Designing a nanobody against an AlpA family phage regulatory protein

Target, a bacterial AlpA family phage regulatory protein: MSDSTVILRVGDMVKKLKIARSTLYDWLNRDSPRYNAGFPRPFRLSGKSIGWDESEVNDWLIQRKKTDVKITHPVFV

Starting nanobody (VHH), the binder: QVQLQESGGGLVQAGGSLRLSCAVSGSTFGILSLDWYRQAPGKQRELVASLWFFGPTEYADSVKGRFTITRDNAKNTVYLQMNSLKPEDTAVYYCHAADIDATDDNPDNHYWGQGTQVTVSS

Folding the sequences together gives this model.
């Protein structure tokens, strides 16, 4: 049995989220008008290589589903 | 494509200061960091300073407190202010940009300037 952590690279993120590469770049760039402060932050693998922990991306996706008022039952206080 | 052109190198006495400039032109779309590297004669190229778009600015231990990397977005220029220069700072200094797809093993996502010589005499 292996203990595996799934690391998503830029290409994997594009495939998983079904977004344009340009959207991914804009969500990360603090200078972009489309900057998404809630989007999971990448971490460095080595040197200039980056990746995401898939579990953090999945958690973010779950949170977005909960806030979609069209198709979900939002959590009320 | 991003293009990088360094300037500001030269000869300076130990204890002196220089400011290097890197003119950034072309598209910066997808650029993850803007950086300065240096390579002394007979040595491996080493990172000096990194300006990450989504993280803290970083410096090599050998230059902390003496060198400062900054960016002027209006001029599309990155600077390296080098103070308290030492003879061991003598090197060719390279401006560098990393694409968000950059990896250590793939040169296609790394962009380099031509380099500018800095010489620090005693």
């Amino acid at each position: 049995m292996s203990d595996s952590t799934v690391i998503l690279r830029v290409g994997d993120m594009v495939k998983k989220l079904k977004i344009a590469r340009s959207t991914l770049y804009d969500w990360l760039n603090r200078d972009s008008p489309r900057y998404n402060a809630g989007f999971p932050r990448p971490f460095r693998l080595s040197g200039k290589s980056i990746g995401w922990d898939e579990s953090e991306v999945n958690d973010w996706l779950i949170q977005r589903k909960k806030t979609d008022v069209k198709i979900t039952h939002p959590v009320f206080v | 494509q991003v293009q990088l052109q360094e300037s500001g190198g030269g000869l300076v006495q130990a204890g002196g200061s220089l400011r290097l400039s890197c003119a950034v032109s072309g598209s910066t779309f997808g650029i993850l960091s803007l950086d300065w590297y240096r390579q002394a004669p007979g040595k491996q190229r080493e990172l000096v300073a990194s300006l990450w778009f989504f993280g803290p600015t970083e410096y090599a231990d050998s230059v902390k407190g003496r060198f400062t990397i900054t960016r002027d977005n209006a001029k599309n220029t990155v600077y390296l202010q080098m103070n308290s220069l030492k003879p061991e700072d003598t090197a060719v200094y390279y401006c560098h940009a990393a694409d968000i797809d950059a990896t250590d093993d793939n040169p296609d996502n790394h962009y380099w300037g031509q380099g500018t010589q800095v010489t620090v005499s005693s």

The site combined helix residues such as R21 and Y25 with a stretch of strand and loop from P42 to I50, offering both positive charges and nonpolar surface. At the start, binder D35, E58 and D101 formed salt bridges with target K48, R44 and R21, respectively, while binder F29, L32, W52, F54 and I100 supplied nonpolar contacts. Numbering runs sequentially along each chain, without an antibody scheme, and all replacements were in the binder. The structures and effects on binding are a model's plausible estimates, and none was measured.

1. L to Y at position 32, in CDR1, left predicted binding about the same. Leucine had rested against target I50. Tyrosine kept that contact, lay against target K48 and hydrogen-bonded to its backbone, but binder W52 lost touch with K48. The gains and loss may have cancelled, and the starting design remained the running best.

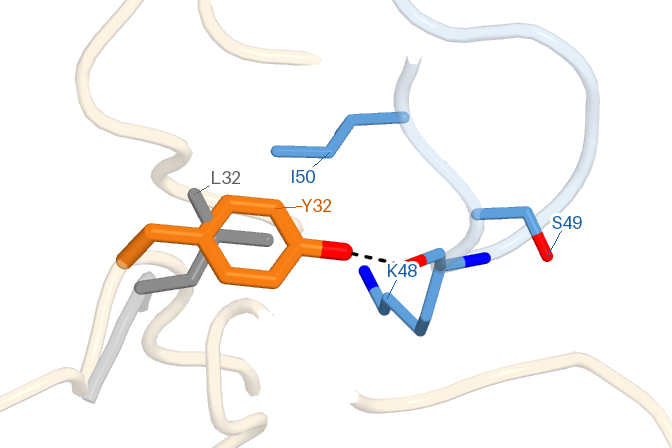
L to Y at position 32 beside target K48, S49 and I50, with the old side chain gray, the new one orange and target residues blue. In every panel, a dashed line is a polar contact in that particular model; the description keeps to bonds found in a majority of the models.

2. The calculation was indifferent to G to A at position 30 (CDR1) combined with F to I at position 54 (CDR2). Alanine settled against target Y25, which glycine had only grazed. Isoleucine kept phenylalanine's contact with target P42 but exchanged target I50 for L28. Nonpolar contact was rearranged without evident benefit, and neither replacement was kept.

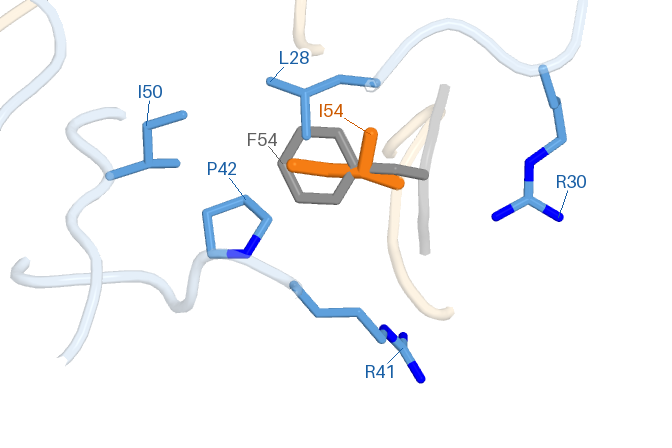
F to I at position 54, with target L28, P42 and I50.

3. A design with E to L at position 58 (CDR2) and D to N at position 101 (CDR3) was predicted to bind worse and was dropped. The original acids had paired with target R44 and R21, respectively. Neither new residue could be placed reliably. Losing charge complementarity was a plausible cause, though the cost could not be assigned to either position.

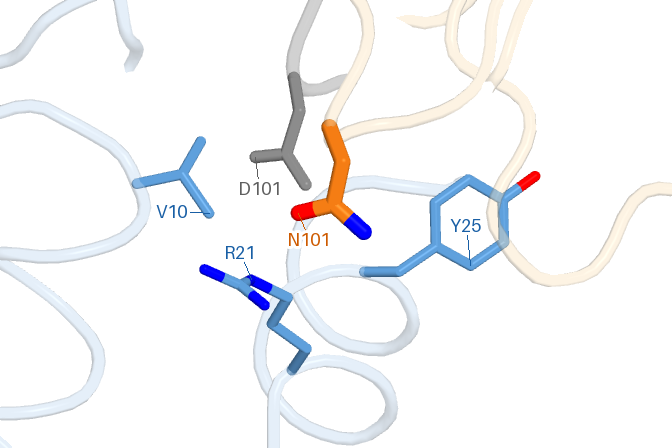
D to N at position 101, with target V10, R21 and Y25.

4. D to E at position 101 made no appreciable difference to the prediction. The longer glutamate preserved the salt bridge to target R21, though it no longer lay closely against that residue. Either acid apparently served, and aspartate stayed.

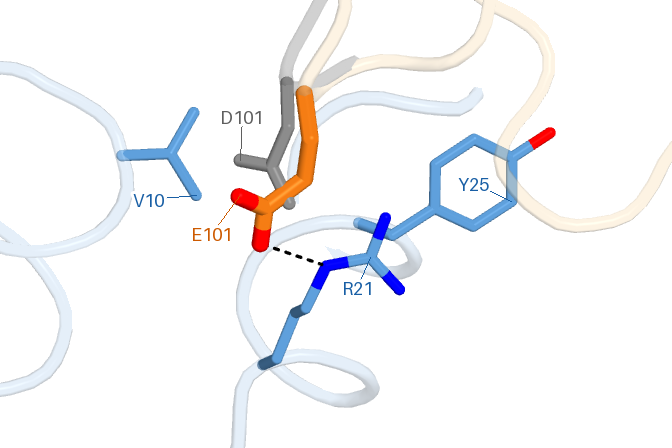
D to E at position 101, with target V10, R21 and Y25.

5. G to D at position 30 was neither favored nor disfavored by the calculation. Glycine had brushed target Y25, and the aspartate's placement was too uncertain to interpret. The running best was unchanged.

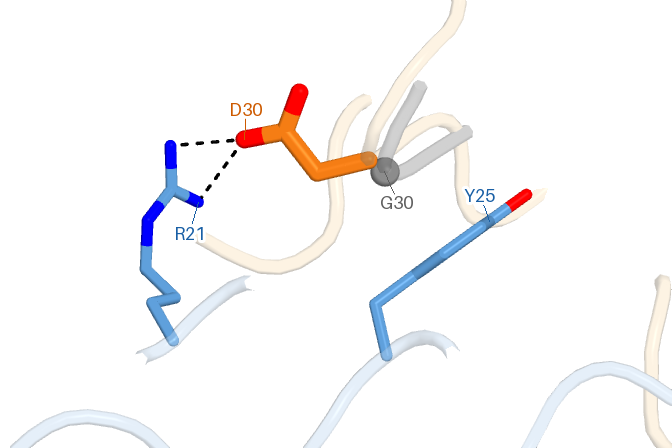
G to D at position 30, near target R21 and Y25.

6. With G to F at position 55, in CDR2, the design was predicted to bind better and became the running best. Glycine had made no consistent contact, whereas the phenylalanine ring lay across target P42, F43, R44 and I50, probably covering nonpolar surface that had gone unused. Binder F54 shifted from target P42 to Y25, which binder I100 left. In CDR3, D99 gained a salt bridge to target R21, and D104 a hydrogen bond to the backbone of target G47.

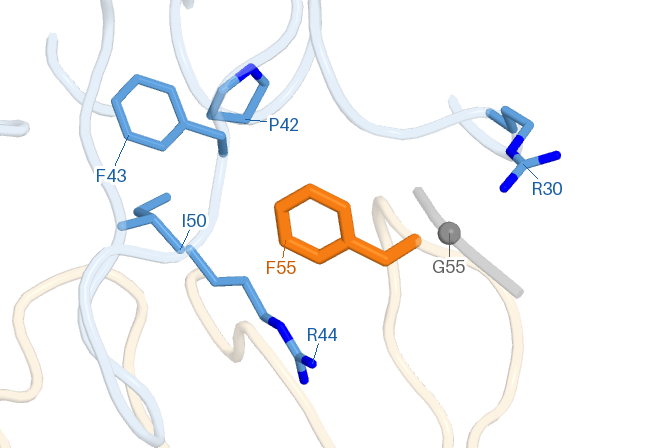
G to F at position 55, with target P42, F43, R44 and I50.

7. The calculation disfavored I to Y at position 100 together with D to S at position 104, both in CDR3. Tyrosine added target Y25 and L28 to isoleucine's contacts with V10 and I50, but binder I31 and F54 lost their hold on Y25. The shorter serine gave up aspartate's hydrogen bonds to target S46 and the backbone of G47 and K48. Either replacement could have been responsible, and both were discarded.

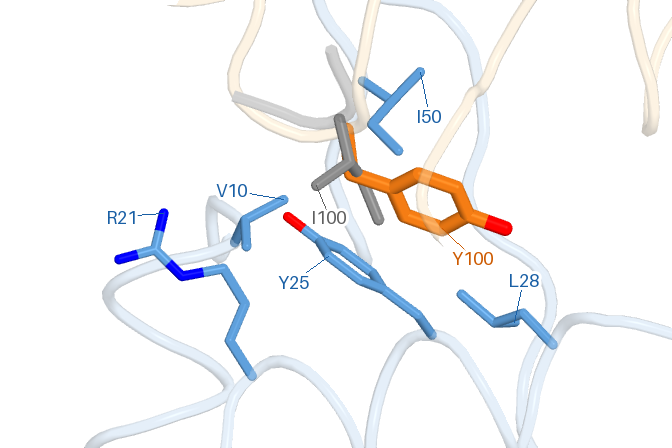
I to Y at position 100, with target V10, Y25, L28 and I50.

8. S to E at position 33, in CDR1, was predicted to bind far worse and was not kept. Serine had hydrogen-bonded to target K48, and glutamate could not be positioned with confidence. An acid might seem a natural partner for lysine, but binder D35 already filled that role. A larger, charged neighbor may have been difficult to accommodate.

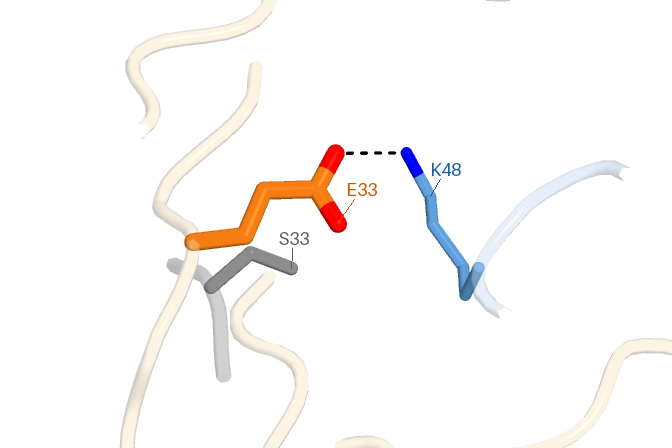
S to E at position 33, beside target K48.

9. On its own, I to Y at position 100 was disfavored by the calculation, so isoleucine stayed. Tyrosine held target V10 but traded I50 for Y25. Binder I31 lost its backbone hydrogen bond to target Y25, D99 its salt bridge to target R21, and D104 its bond to target G47. The rigid ring probably displaced its neighbors, and it could have accounted for the setback in design 7.

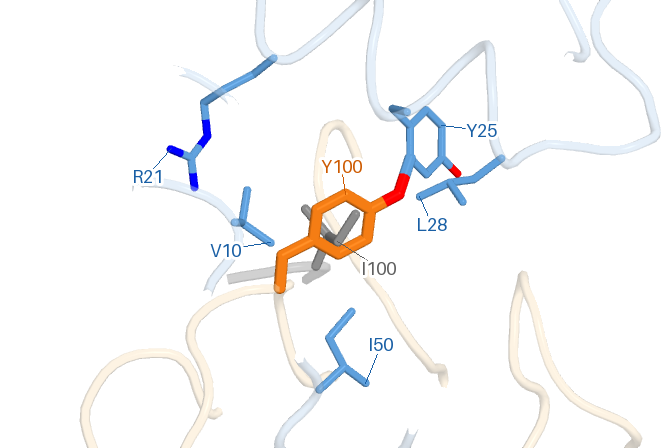
I to Y at position 100, with target V10, R21, Y25 and I50.

10. F to L at position 55, paired with H to E at position 110 (CDR3), gave a design predicted to bind worse. Leucine only skimmed target P42 and R44, leaving much of the ring's patch uncovered. Glutamate lost histidine's contact with target K48 despite its complementary charge. Binder I100 regained target Y25, but D99 lost its salt bridge and D104 its bonds to target S46 and G47. Neither replacement was retained.

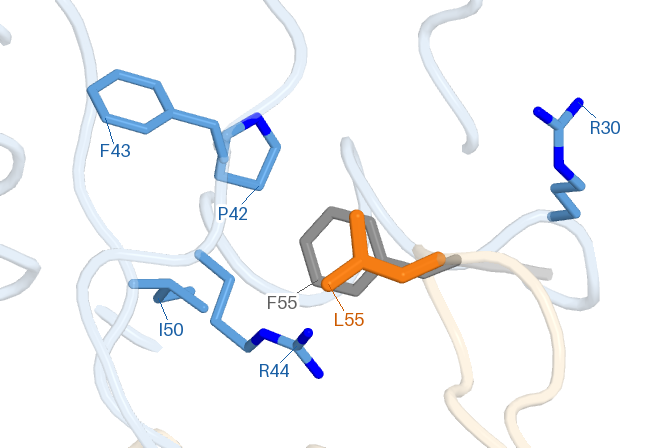
F to L at position 55, with target P42, F43, R44 and I50.

11. The calculation favored F to S at position 29 (CDR1) with I to M at position 100, and both entered the running best. Serine only brushed target R21 and Y25, where phenylalanine had rested against S22 and Y25. Methionine kept target V10, left I50 and reached R21 and Y25, while binder D104 lost its bond to target G47. A flexible chain may have fitted the helix surface once the nearby ring was gone, but neither replacement was tested alone.

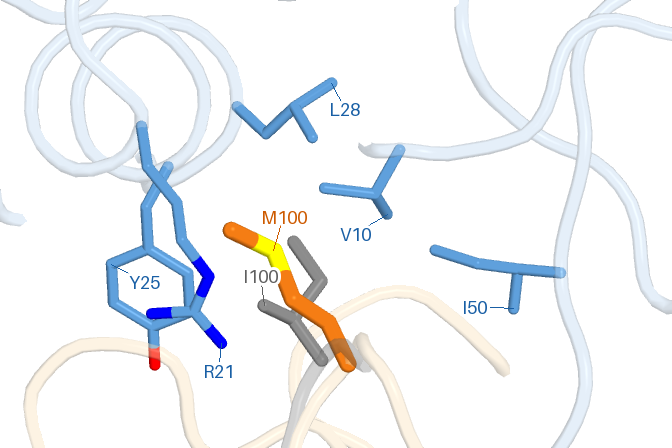
I to M at position 100, with target V10, R21, Y25 and I50.

12. G to R at position 30 with L to N at position 32 was predicted to bind worse, and the pair was set aside. Unlike glycine, arginine lay against target Y25 and hydrogen-bonded to it, but it also brought positive charge close to target R21. Asparagine kept leucine's contact with target I50 and bonded to the K48 backbone. Binder H96 and A102 gained contacts, yet D99 and M100 both lost target R21, suggesting a disturbance around that charge.

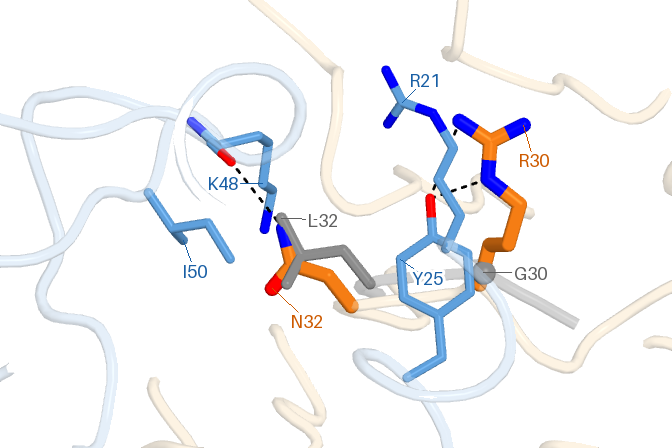
G to R at position 30 and L to N at position 32, with target R21, Y25, K48 and I50.

13. G to R at position 30 alone was also disfavored by the calculation, and glycine stayed. Arginine merely grazed target R21, while binder I31 and F54 lost target Y25 and D99 lost its salt bridge. Since alanine and aspartate had been tolerated earlier, arginine's length or positive charge was the likely difficulty.

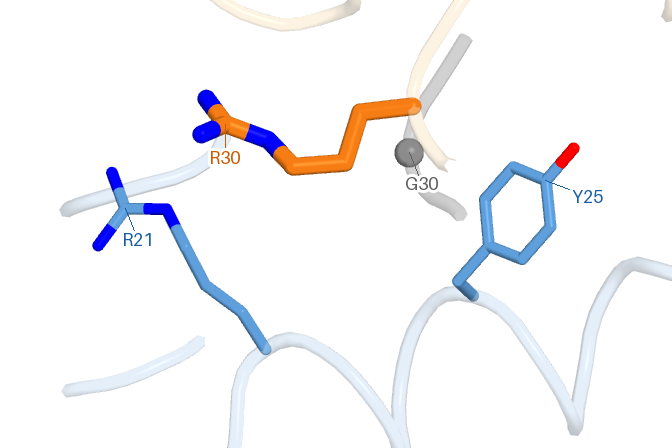
G to R at position 30, near target R21 and Y25.

14. H to G at position 110 left predicted binding essentially unchanged and was not adopted. Histidine's contact with target K48 disappeared, as did binder D104's bonds to target S46 and K48. In exchange, the backbone of binder T28 bonded to target Y25, and binder D101 lay against target R21. Histidine thus appeared dispensable, pointing tentatively to the leucine or the added acid as the problem in design 10.

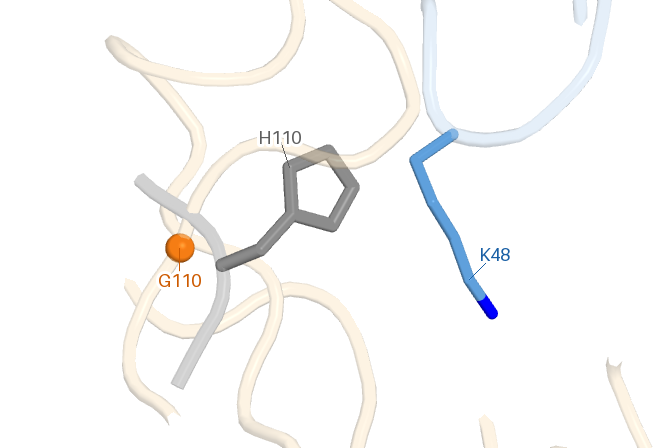
H to G at position 110, beside target K48.

15. F to L at position 55 with M to I at position 100 was predicted to bind far worse, and both were rejected. Leucine made only glancing contact with the patch phenylalanine had covered, and isoleucine kept target Y25 but lost V10 and R21. Binder W52 reached target I50, while D104 lost its bond to target K48. Thinner packing in both places probably contributed, in unknown shares.

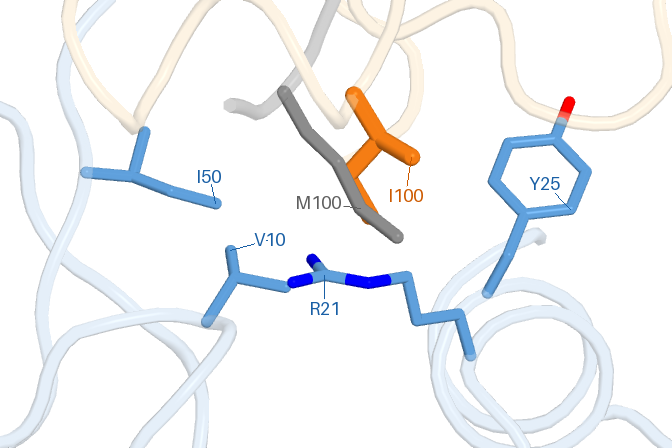
M to I at position 100, with target V10, R21 and Y25.

16. F to R at position 53, in CDR2, was favored by the calculation and became the running best. Phenylalanine had just skimmed target Y25, and arginine touched target L28 and N29 equally lightly, so its own contacts did not explain the gain. The effect may have been indirect: binder F54 moved from target Y25 to P42, and M100 gained target L28 and I50, although I31's hydrogen bond and D99's salt bridge were lost.

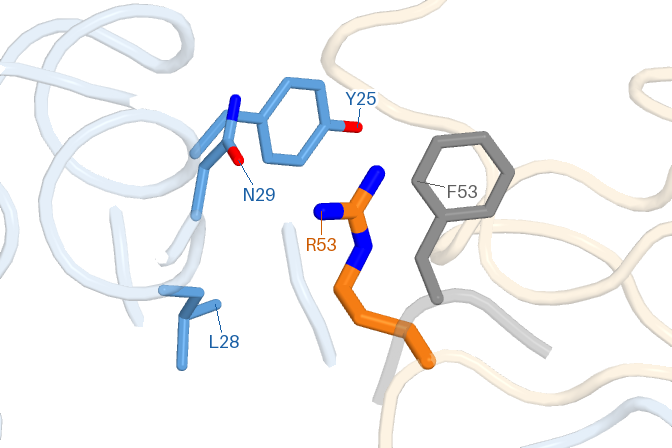
F to R at position 53, with target Y25, L28 and N29.

The best design overall carried F to S at position 29, F to R at position 53, G to F at position 55 and I to M at position 100. It was predicted to bind far better than the start, with moderate confidence in the modelled interface.

Final sequence: QVQLQESGGGLVQAGGSLRLSCAVSGSTSGILSLDWYRQAPGKQRELVASLWRFFPTEYADSVKGRFTITRDNAKNTVYLQMNSLKPEDTAVYYCHAADMDATDDNPDNHYWGQGTQVTVSS

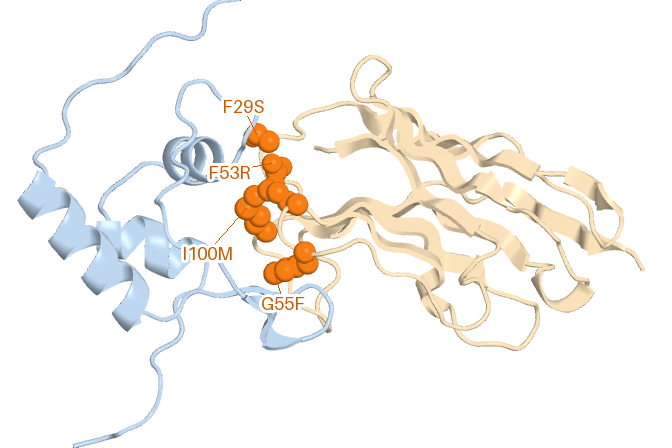
The final complex, with the target pale blue, the binder pale orange and side chains that differ from the start as orange spheres.

For this target, the predictions favored nonpolar packing bordered by acidic and hydrogen-bonding groups. The clearest preference was for phenylalanine at binder position 55, over target F43, R44 and I50. Flexible methionine at position 100, introduced together with serine at 29, ended against target Y25, L28 and I50. Binder L32, W52 and F54 added further nonpolar contact, and arginine was favored over phenylalanine at peripheral position 53.

Around this core, the favored designs kept acids at binder positions 35, 58 and 101, facing target K48, R44 and R21. They also kept a small serine at 33 for target K48, and aspartate at 104 for the target's S46 to K48 turn. The calculation disfavored glutamate at 33 most strongly among single replacements, along with arginine at 30 and tyrosine at 100. It also argued against neutralizing positions 58 and 101 together, and against both combinations that put leucine at 55.